An exposed phenylalanine, on a loop just beyond a helix, is the most distinctive residue of this site on a YCII-related domain-containing protein from a marine sediment metagenome. The binder is an 87-residue helical miniprotein. None of these binders has been made or assayed, so all structures and binding effects are predictions.

Target sequence: MPKFKYYIVYGNGKGWETFEEFNEAFKKFGEVLKKYNMELVLYGSPFGTQEDLVYVMKGNIEDYTSIFGNQDYEDANPIVSGQLTHMVMKP

Starting binder: SEILKELAKIMNEVEDAIDDPDMSPEDVLKELKEALDELRKAKKEVEEALEENDEDSKKLKGILDLIKAMLQAVENLAKFYQRKINQ

The predicted pose of the binder on its target:
């Protein structure tokens, strides 16, 4: 039975002028992730002066690897530069 | 797409090894080291593809980030099992 893992992603966003725009971007990202059986668990960053983003995705390894190279994922990903991902593996 | 399937296979083998109650820590560490070798080869292939000025440079950079994340995770697992063996 496939087990889900957590993927902690850091990077730089484009900057949003309002919390509403910021939250809408992540809502759209979450909807795209659901197409690949992934879940957006949490996200955060201050608006207006955004230097860093962090978000957490949840899913099994096969579904996670499948998102890479898909244009809808690439277009919806709020990180535009400096992406760094930590995959949490548990002994 | 083929490299993504290969990466998923490698990580599933890692997961199977760490979840197997019948594997000794030494055998798990051997599997982890084999996975590291495979991931390093994949990283080099992607890095070479990026240097050849491939039109898919954004896609290849995403895959490179993925491989680096996998390497970090497996390297940390290998350190854990090495410490367990040394006890």
């Amino acid at each position: 039975m496939p087990k889900f893992k957590y993927y902690i992603v850091y990077g730089n966003g484009k900057g949003w002028e309002t919390f509403e725009e910021f939250n809408e971007a992540f809502k759209k990202f979450g909807e795209v992730l659901k197409k690949y059986n992934m879940e957006l668990v949490l996200y955060g960053s201050p608006f207006g002066t955004q230097e860093d983003l962090v978000y957490v995705m949840k899913g099994n390894i096969e579904d996670y690897t499948s998102i890479f190279g898909n244009q809808d994922y690439e277009d919806a990903n709020p990180i535009v530069s400096g992406q760094l991902t930590h995959m949490v593996m548990k002994p | 797409s083929e490299i993504l399937k290969e990466l998923a296979k490698i990580m599933n083998e890692v997961e199977d090894a760490i979840d197997d109650p019948d594997m000794s820590p030494e055998d798990v560490l051997k599997e982890l080291k084999e996975a590291l070798d495979e991931l390093r080869k994949a990283k080099k292939e992607v890095e070479e593809a990026l240097e050849e000025n491939d039109e898919d440079s954004k896609k290849l950079k995403g895959i490179l980030d993925l491989i680096k994340a996998m390497l970090q995770a497996v390297e940390n697992l290998a350190k854990f099992y090495q410490r367990k063996i040394n006890q």

The binder engages through its first and third helices. Its Leu4 and Leu66 rest on that phenylalanine, target Phe68, while its Asp65 hydrogen-bonds to target Gln83 and Thr85. Each mutant is built from, and compared with, the working design, meaning the best so far. Mutations are always in the binder.

## Mutant 1

Ala8Val with Glu52Asp is predicted to bind far better, and becomes the working design. In helix 1, Ala8 touches target Thr65; the larger valine also reaches target Glu62. Position 52, in helix 2, makes no lasting contact before or after. Improved packing by valine is the likelier cause, though neither mutation is tried alone.

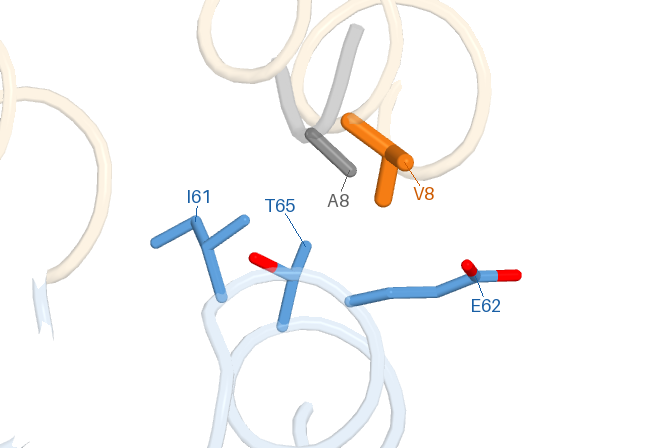
Ala8Val beside Ile61, Glu62 and Thr65, with the old side chain gray, the new one orange and target residues blue. In every panel, a dashed line is a polar contact in that particular model; the discussion ignores those that don't recur across predictions.

## Mutant 2

Leu66Tyr and Gln72Asn, both in helix 3, give worse predicted binding and are dropped. Tyrosine keeps leucine's contacts with target Tyr64 and Phe68 and adds a hydrogen bond to target Thr65, but the pose shifts. The shorter Asn72 loses the hydrogen bond to target His86. The ring may be too bulky here, although the two effects cannot be separated.

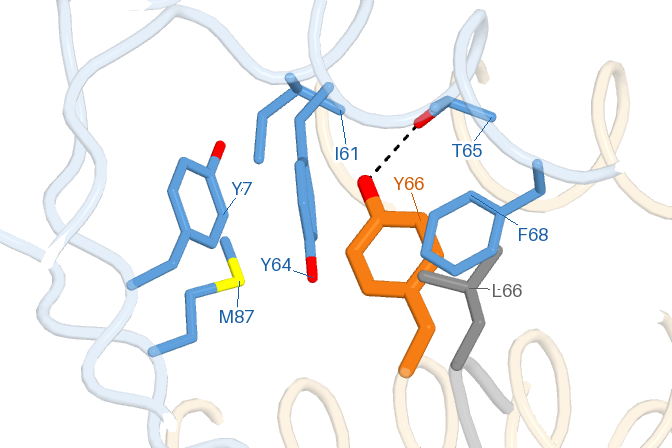
Leu66Tyr among target Tyr64, Thr65 and Phe68.

## Mutant 3

With Glu15Asp and Asp19Met, predicted binding is about the same, so the working design stands. In helix 1, Glu15 forms a salt bridge with target Lys3 and a hydrogen bond to the backbone of target Phe4; aspartate pairs with target Lys5 instead. Position 19 moves from target Met1 and Pro2 to Lys3. Trading one lysine partner for another may be an even exchange.

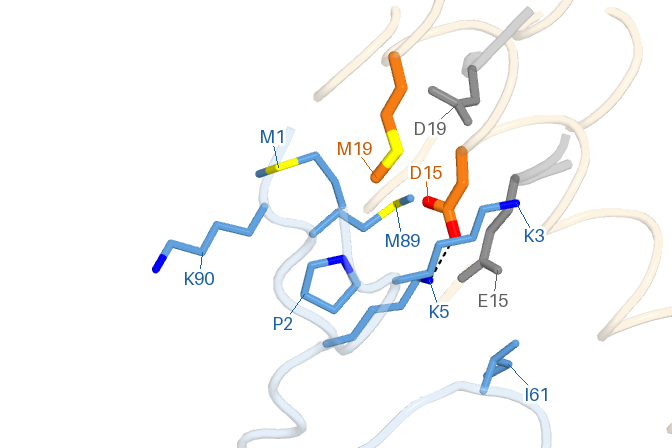
Glu15Asp and Asp19Met near target Met1, Pro2, Lys3 and Lys5.

## Mutant 4

Glu15Asp, Gln72Gly and Phe80Tyr together are predicted to bind better, and all are carried forward. Asp15 again pairs with target Lys5. Gly72 gives up the hydrogen bond to target His86, and position 80 has no stable contact either way. The pose shifts, bringing binder Val8 against target Ile61 and binder Met11 against target Met87 and Met89. This hydrophobic packing may explain the gain, but no single mutation can be credited.

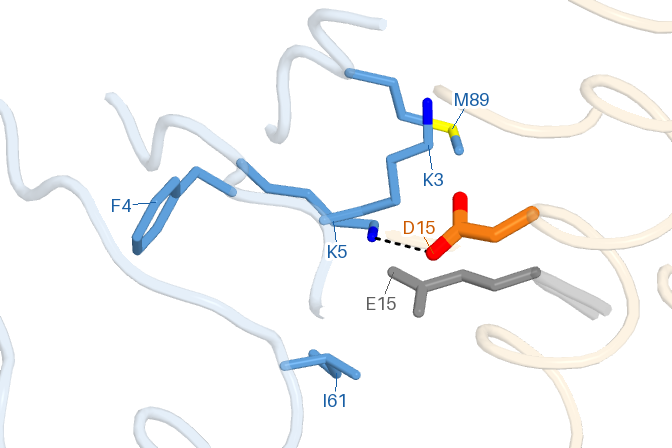
Glu15Asp with target Lys3, Phe4 and Lys5.

## Mutant 5

Asp15Ser plus Ile63Leu is predicted to bind far worse and is discarded. Serine still touches target Lys3 but, being uncharged, loses the salt bridge to target Lys5. Position 63 only grazes target Phe68 with either side chain. The lost charge is the more plausible cause.

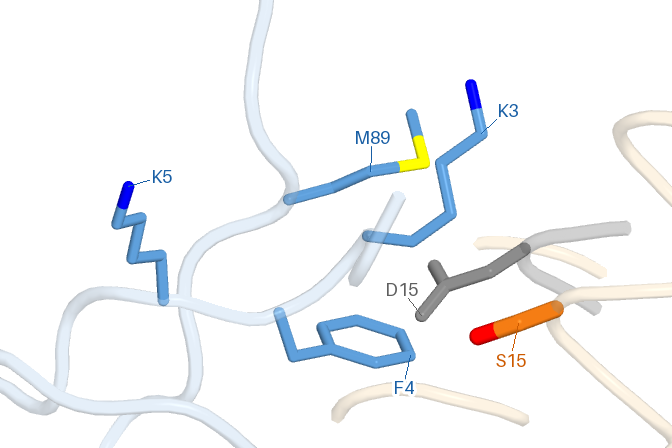
Asp15Ser near target Lys3 and Lys5.

## Mutant 6

Lys59Leu and Leu77Val, both in helix 3, yield better predicted binding and join the working design. Lys59 lies against target Phe68 and Gly69; leucine keeps only Phe68. Val77 largely withdraws from target Met89. Contact shrinks at both positions, so a nonpolar side chain may simply suit the aromatic ring better than lysine does.

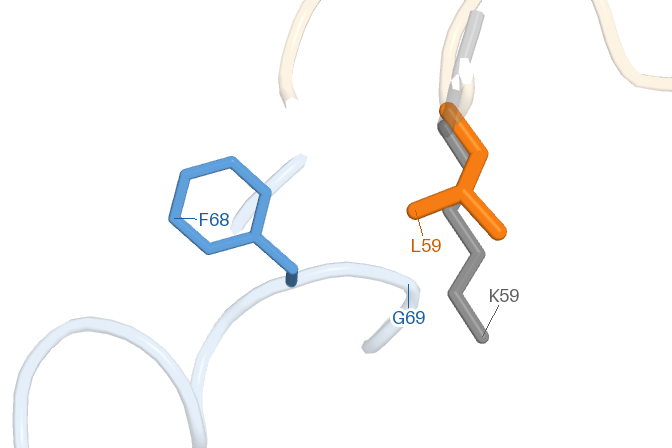
Lys59Leu beside target Phe68 and Gly69.

## Mutant 7

Glu47Gln with Gly62Asp leaves predicted binding essentially unchanged and is not kept. Position 47 stays clear of the target. In helix 3, Asp62 packs against target Phe68, which glycine only brushes, but brings its negative charge near target Glu74. Packing and repulsion may cancel.

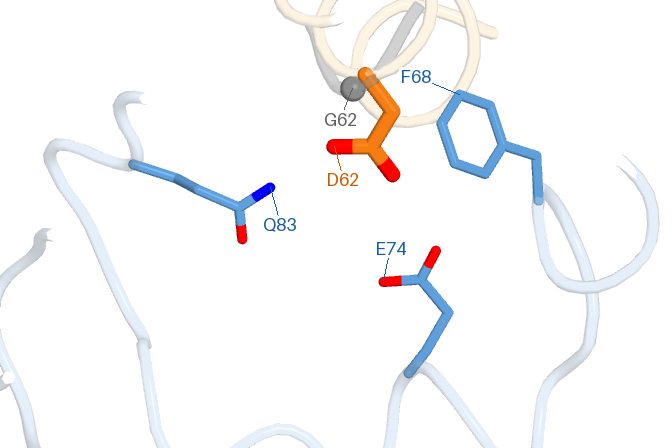
Gly62Asp near target Phe68, Glu74 and Gln83.

## Mutant 8

For Ser24Thr and Glu45Thr, the prediction is similar binding, and neither is adopted. These positions, in a loop and helix 2 respectively, have no lasting target contact before or after.

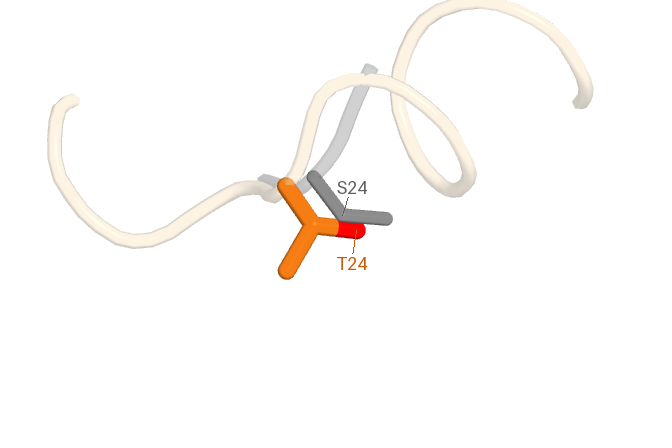
Ser24Thr, with no target residue near enough to draw.

## Mutant 9

Val8Thr with Asp65Ala is predicted to bind far worse, so the working design remains. Thr8 gains a hydrogen bond to target Thr65 but loses hydrophobic contact with target Ile61. In helix 3, Asp65 hydrogen-bonds to target Gln83 and to both the side chain and backbone of target Thr85. Alanine's methyl group can form none of these bonds. Either loss could contribute.

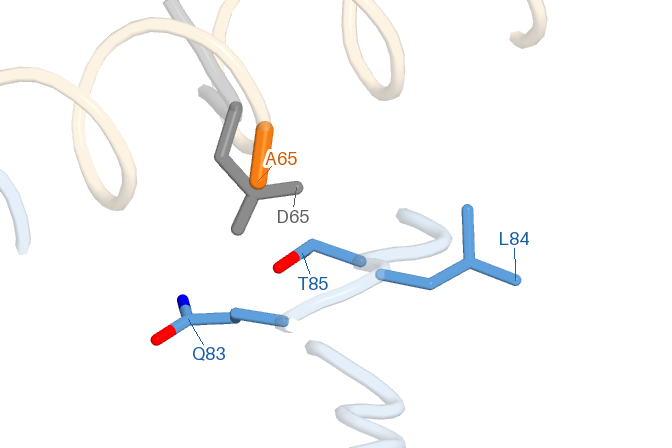
Ala in place of Asp65 (Asp65Ala), facing target Gln83, Leu84 and Thr85.

## Mutant 10

Far worse binding is predicted for Ala42Leu, Asp65Thr and Leu66Phe, which are set aside. Position 42 stays off the interface. Phe66 extends leucine's packing to target Ile61 and Thr65, but threonine at binder position 65 scarcely reaches target Gln83 and Thr85. The extra packing apparently cannot replace aspartate's hydrogen bonds, and the ring may itself fit poorly.

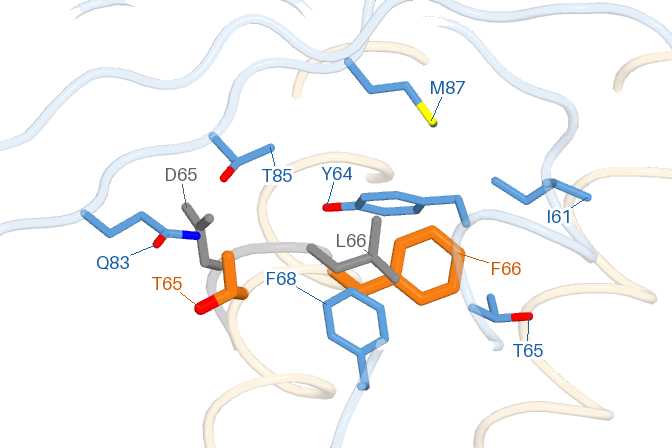
Leu66Phe and Asp65Thr with target Tyr64, Phe68, Gln83 and Thr85.

## Mutant 11

Leu4Glu and Leu66Glu make predicted binding far worse and are rejected. In helix 1, Glu4 loses leucine's contact with target Phe68. Glu66 stays against target Tyr64 and Phe68 and gains a hydrogen bond to target Thr65. Burying a carboxylate against aromatic rings strips away its water, a cost that this bond probably cannot repay.

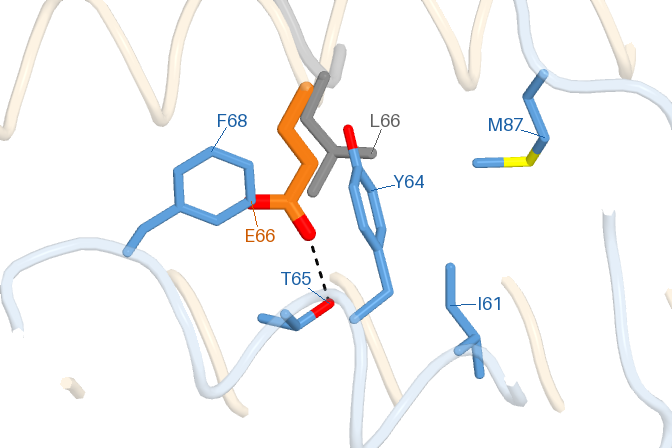
Leu66Glu among target Tyr64, Thr65 and Phe68.

## Mutant 12

The mutant carrying Leu4Trp and Asp65His is predicted to bind far worse and goes no further. Tryptophan retains target Phe68 but loses target Thr65. Histidine hardly meets target Gln83 and makes none of aspartate's hydrogen bonds, which suggests that being polar is not enough at this position.

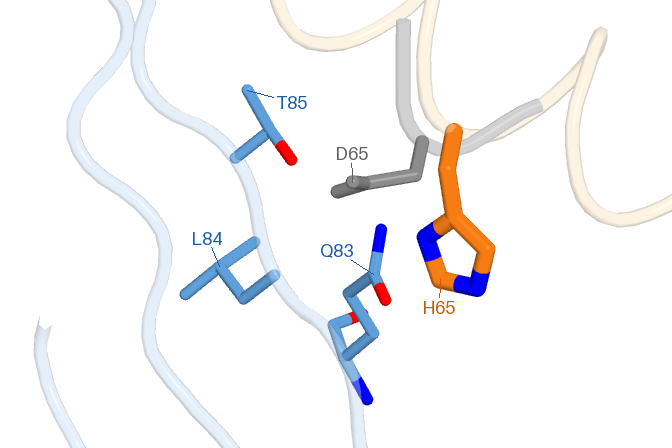
Asp65His beside target Gln83, Leu84 and Thr85.

## Mutant 13

Val8Lys, Asn12Met and Asp65Gln also give far worse predicted binding and are not retained. Lys8 loses target Ile61, and Met12 loses asparagine's hydrogen bond to target Glu62. Gln65 bonds to the backbone of target Gln83 and Thr85 but no longer to their side chains. Any of these could be responsible.

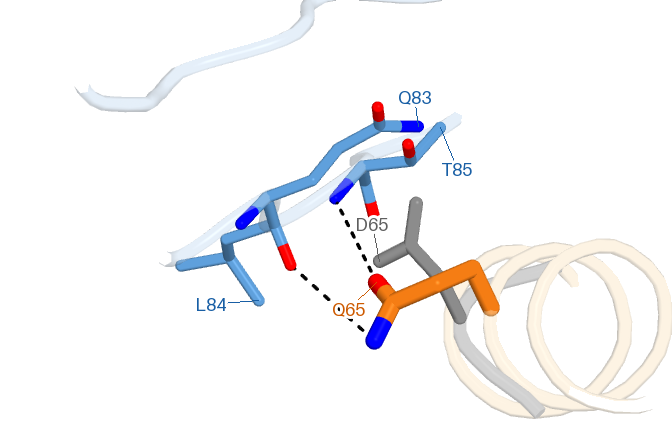
Asp65Gln facing target Gln83, Leu84 and Thr85.

## Mutant 14

With Asp65Leu and Leu66Arg, predicted binding is far worse, and the working design is unchanged. Leucine resembles aspartate in shape, but its side chain cannot hydrogen-bond and only packs against target Gln83. Arg66 keeps the aromatic contacts and bonds to the backbone of target Tyr64, yet puts a charge on a nonpolar patch. Both side chains seem mismatched to their surroundings.

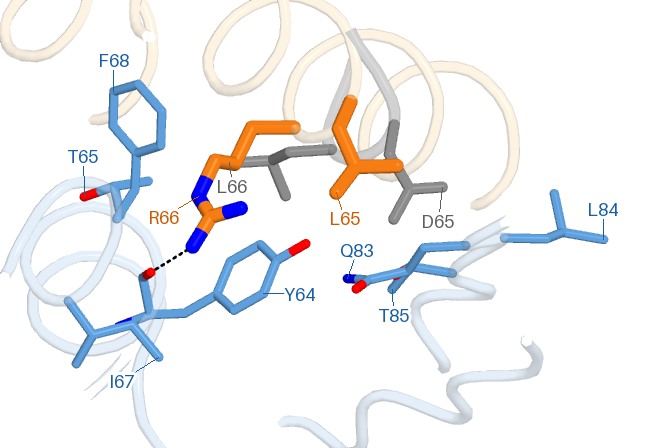
Leu66Arg and Asp65Leu near target Tyr64, Phe68, Gln83 and Thr85.

## Mutant 15

Asn12Thr with Leu66Met is predicted to bind worse and is dropped. Thr12 loses the hydrogen bond to target Glu62. Met66 keeps target Tyr64 and Phe68 and adds Thr65, but binder Leu4 and Val8 lose packing. The missing bond or a loosened helix 1 could account for the decline.

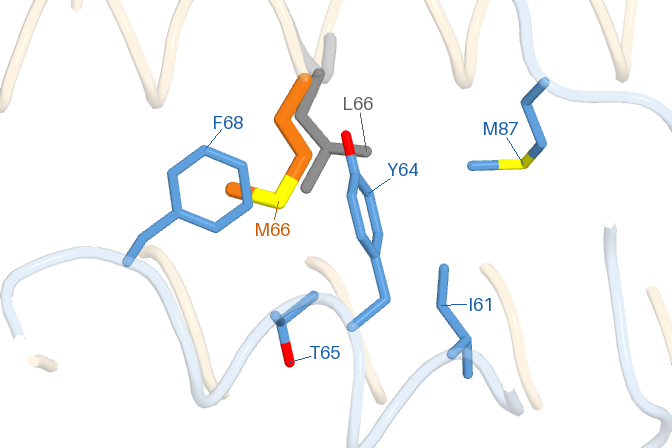
Leu66Met among target Tyr64, Thr65 and Phe68.

## Mutant 16

Ala73Leu and Val74Ile, in helix 3, make little difference to predicted binding and are left out. Leu73 keeps alanine's contacts with target Met87 and Met89 and also reaches target Lys5, while position 74 stays off the interface. There seems to be room for a larger side chain at 73, but little reward.

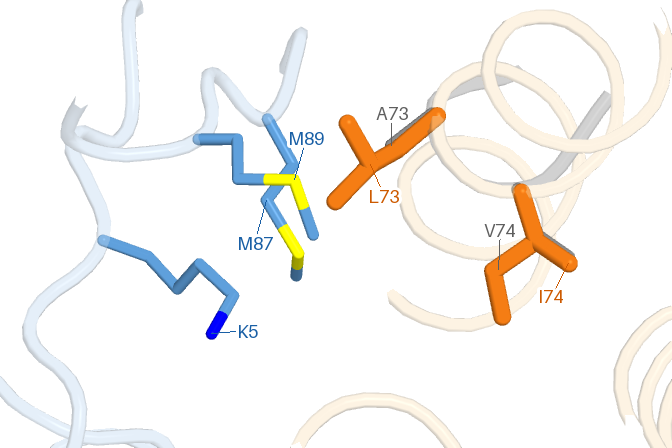
Ala73Leu near target Lys5, Met87 and Met89.

## Mutant 17

Asp22Ser, Pro25Asn and Met70Ser are predicted to bind about as well as the working design, which stays. Positions 22 and 25 make no lasting target contact. In helix 3, serine gives up most of methionine's packing on target Met87, suggesting that this contact is dispensable.

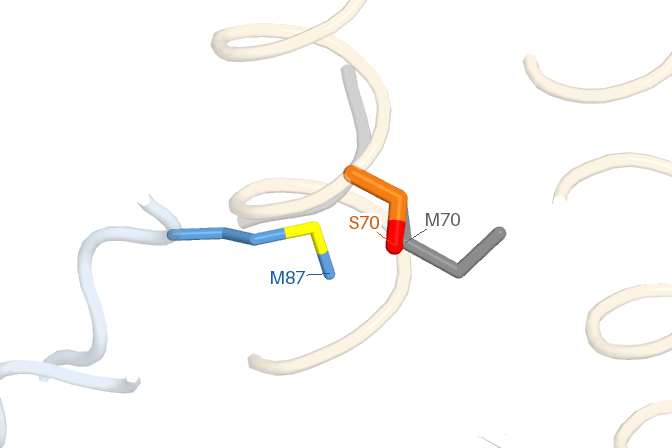
Met70Ser beside target Met87.

## What the target wants

The best design is mutant 6, predicted to bind far better than the start. It carries Ala8Val, Glu15Asp, Glu52Asp, Lys59Leu, Gln72Gly, Leu77Val and Phe80Tyr.

Final binder: SEILKELVKIMNEVDDAIDDPDMSPEDVLKELKEALDELRKAKKEVEEALEDNDEDSKLLKGILDLIKAMLGAVENVAKYYQRKINQ

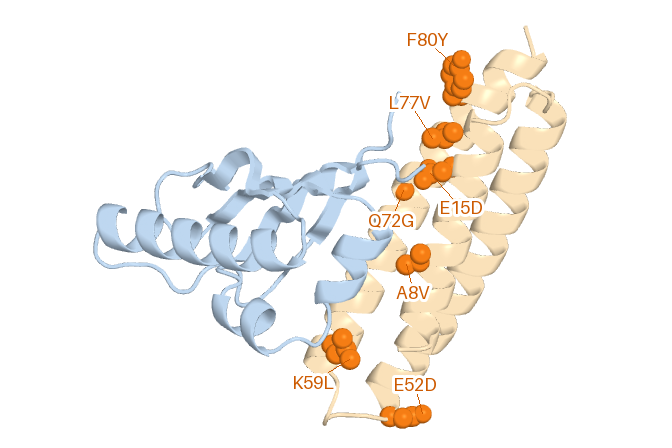
The final complex, with the target pale blue, the binder pale orange and side chains that differ from the start as orange spheres.

Mutations always came in groups, so preferences at single positions are inferences. The predictions favor medium-sized aliphatic side chains around target Phe68, supplied by binder Leu4, Leu59 and Leu66. Binder Val8 and Met11 continue this nonpolar surface over target Ile61.

They also favor specific polar partners: binder Asp65 for target Gln83 and Thr85, an acid at binder position 15 for target Lys3 or Lys5, and probably binder Asn12 for target Glu62. Binder positions 70, 72 and 73 appear more tolerant.

Above all, the predictions argue against replacing binder Asp65, since every mutant that does so is predicted to bind far worse. They also disfavor removing the charge at binder position 15, placing polar residues at 8, and putting charged or bulky aromatic side chains at 4 or 66, even when these add a hydrogen bond.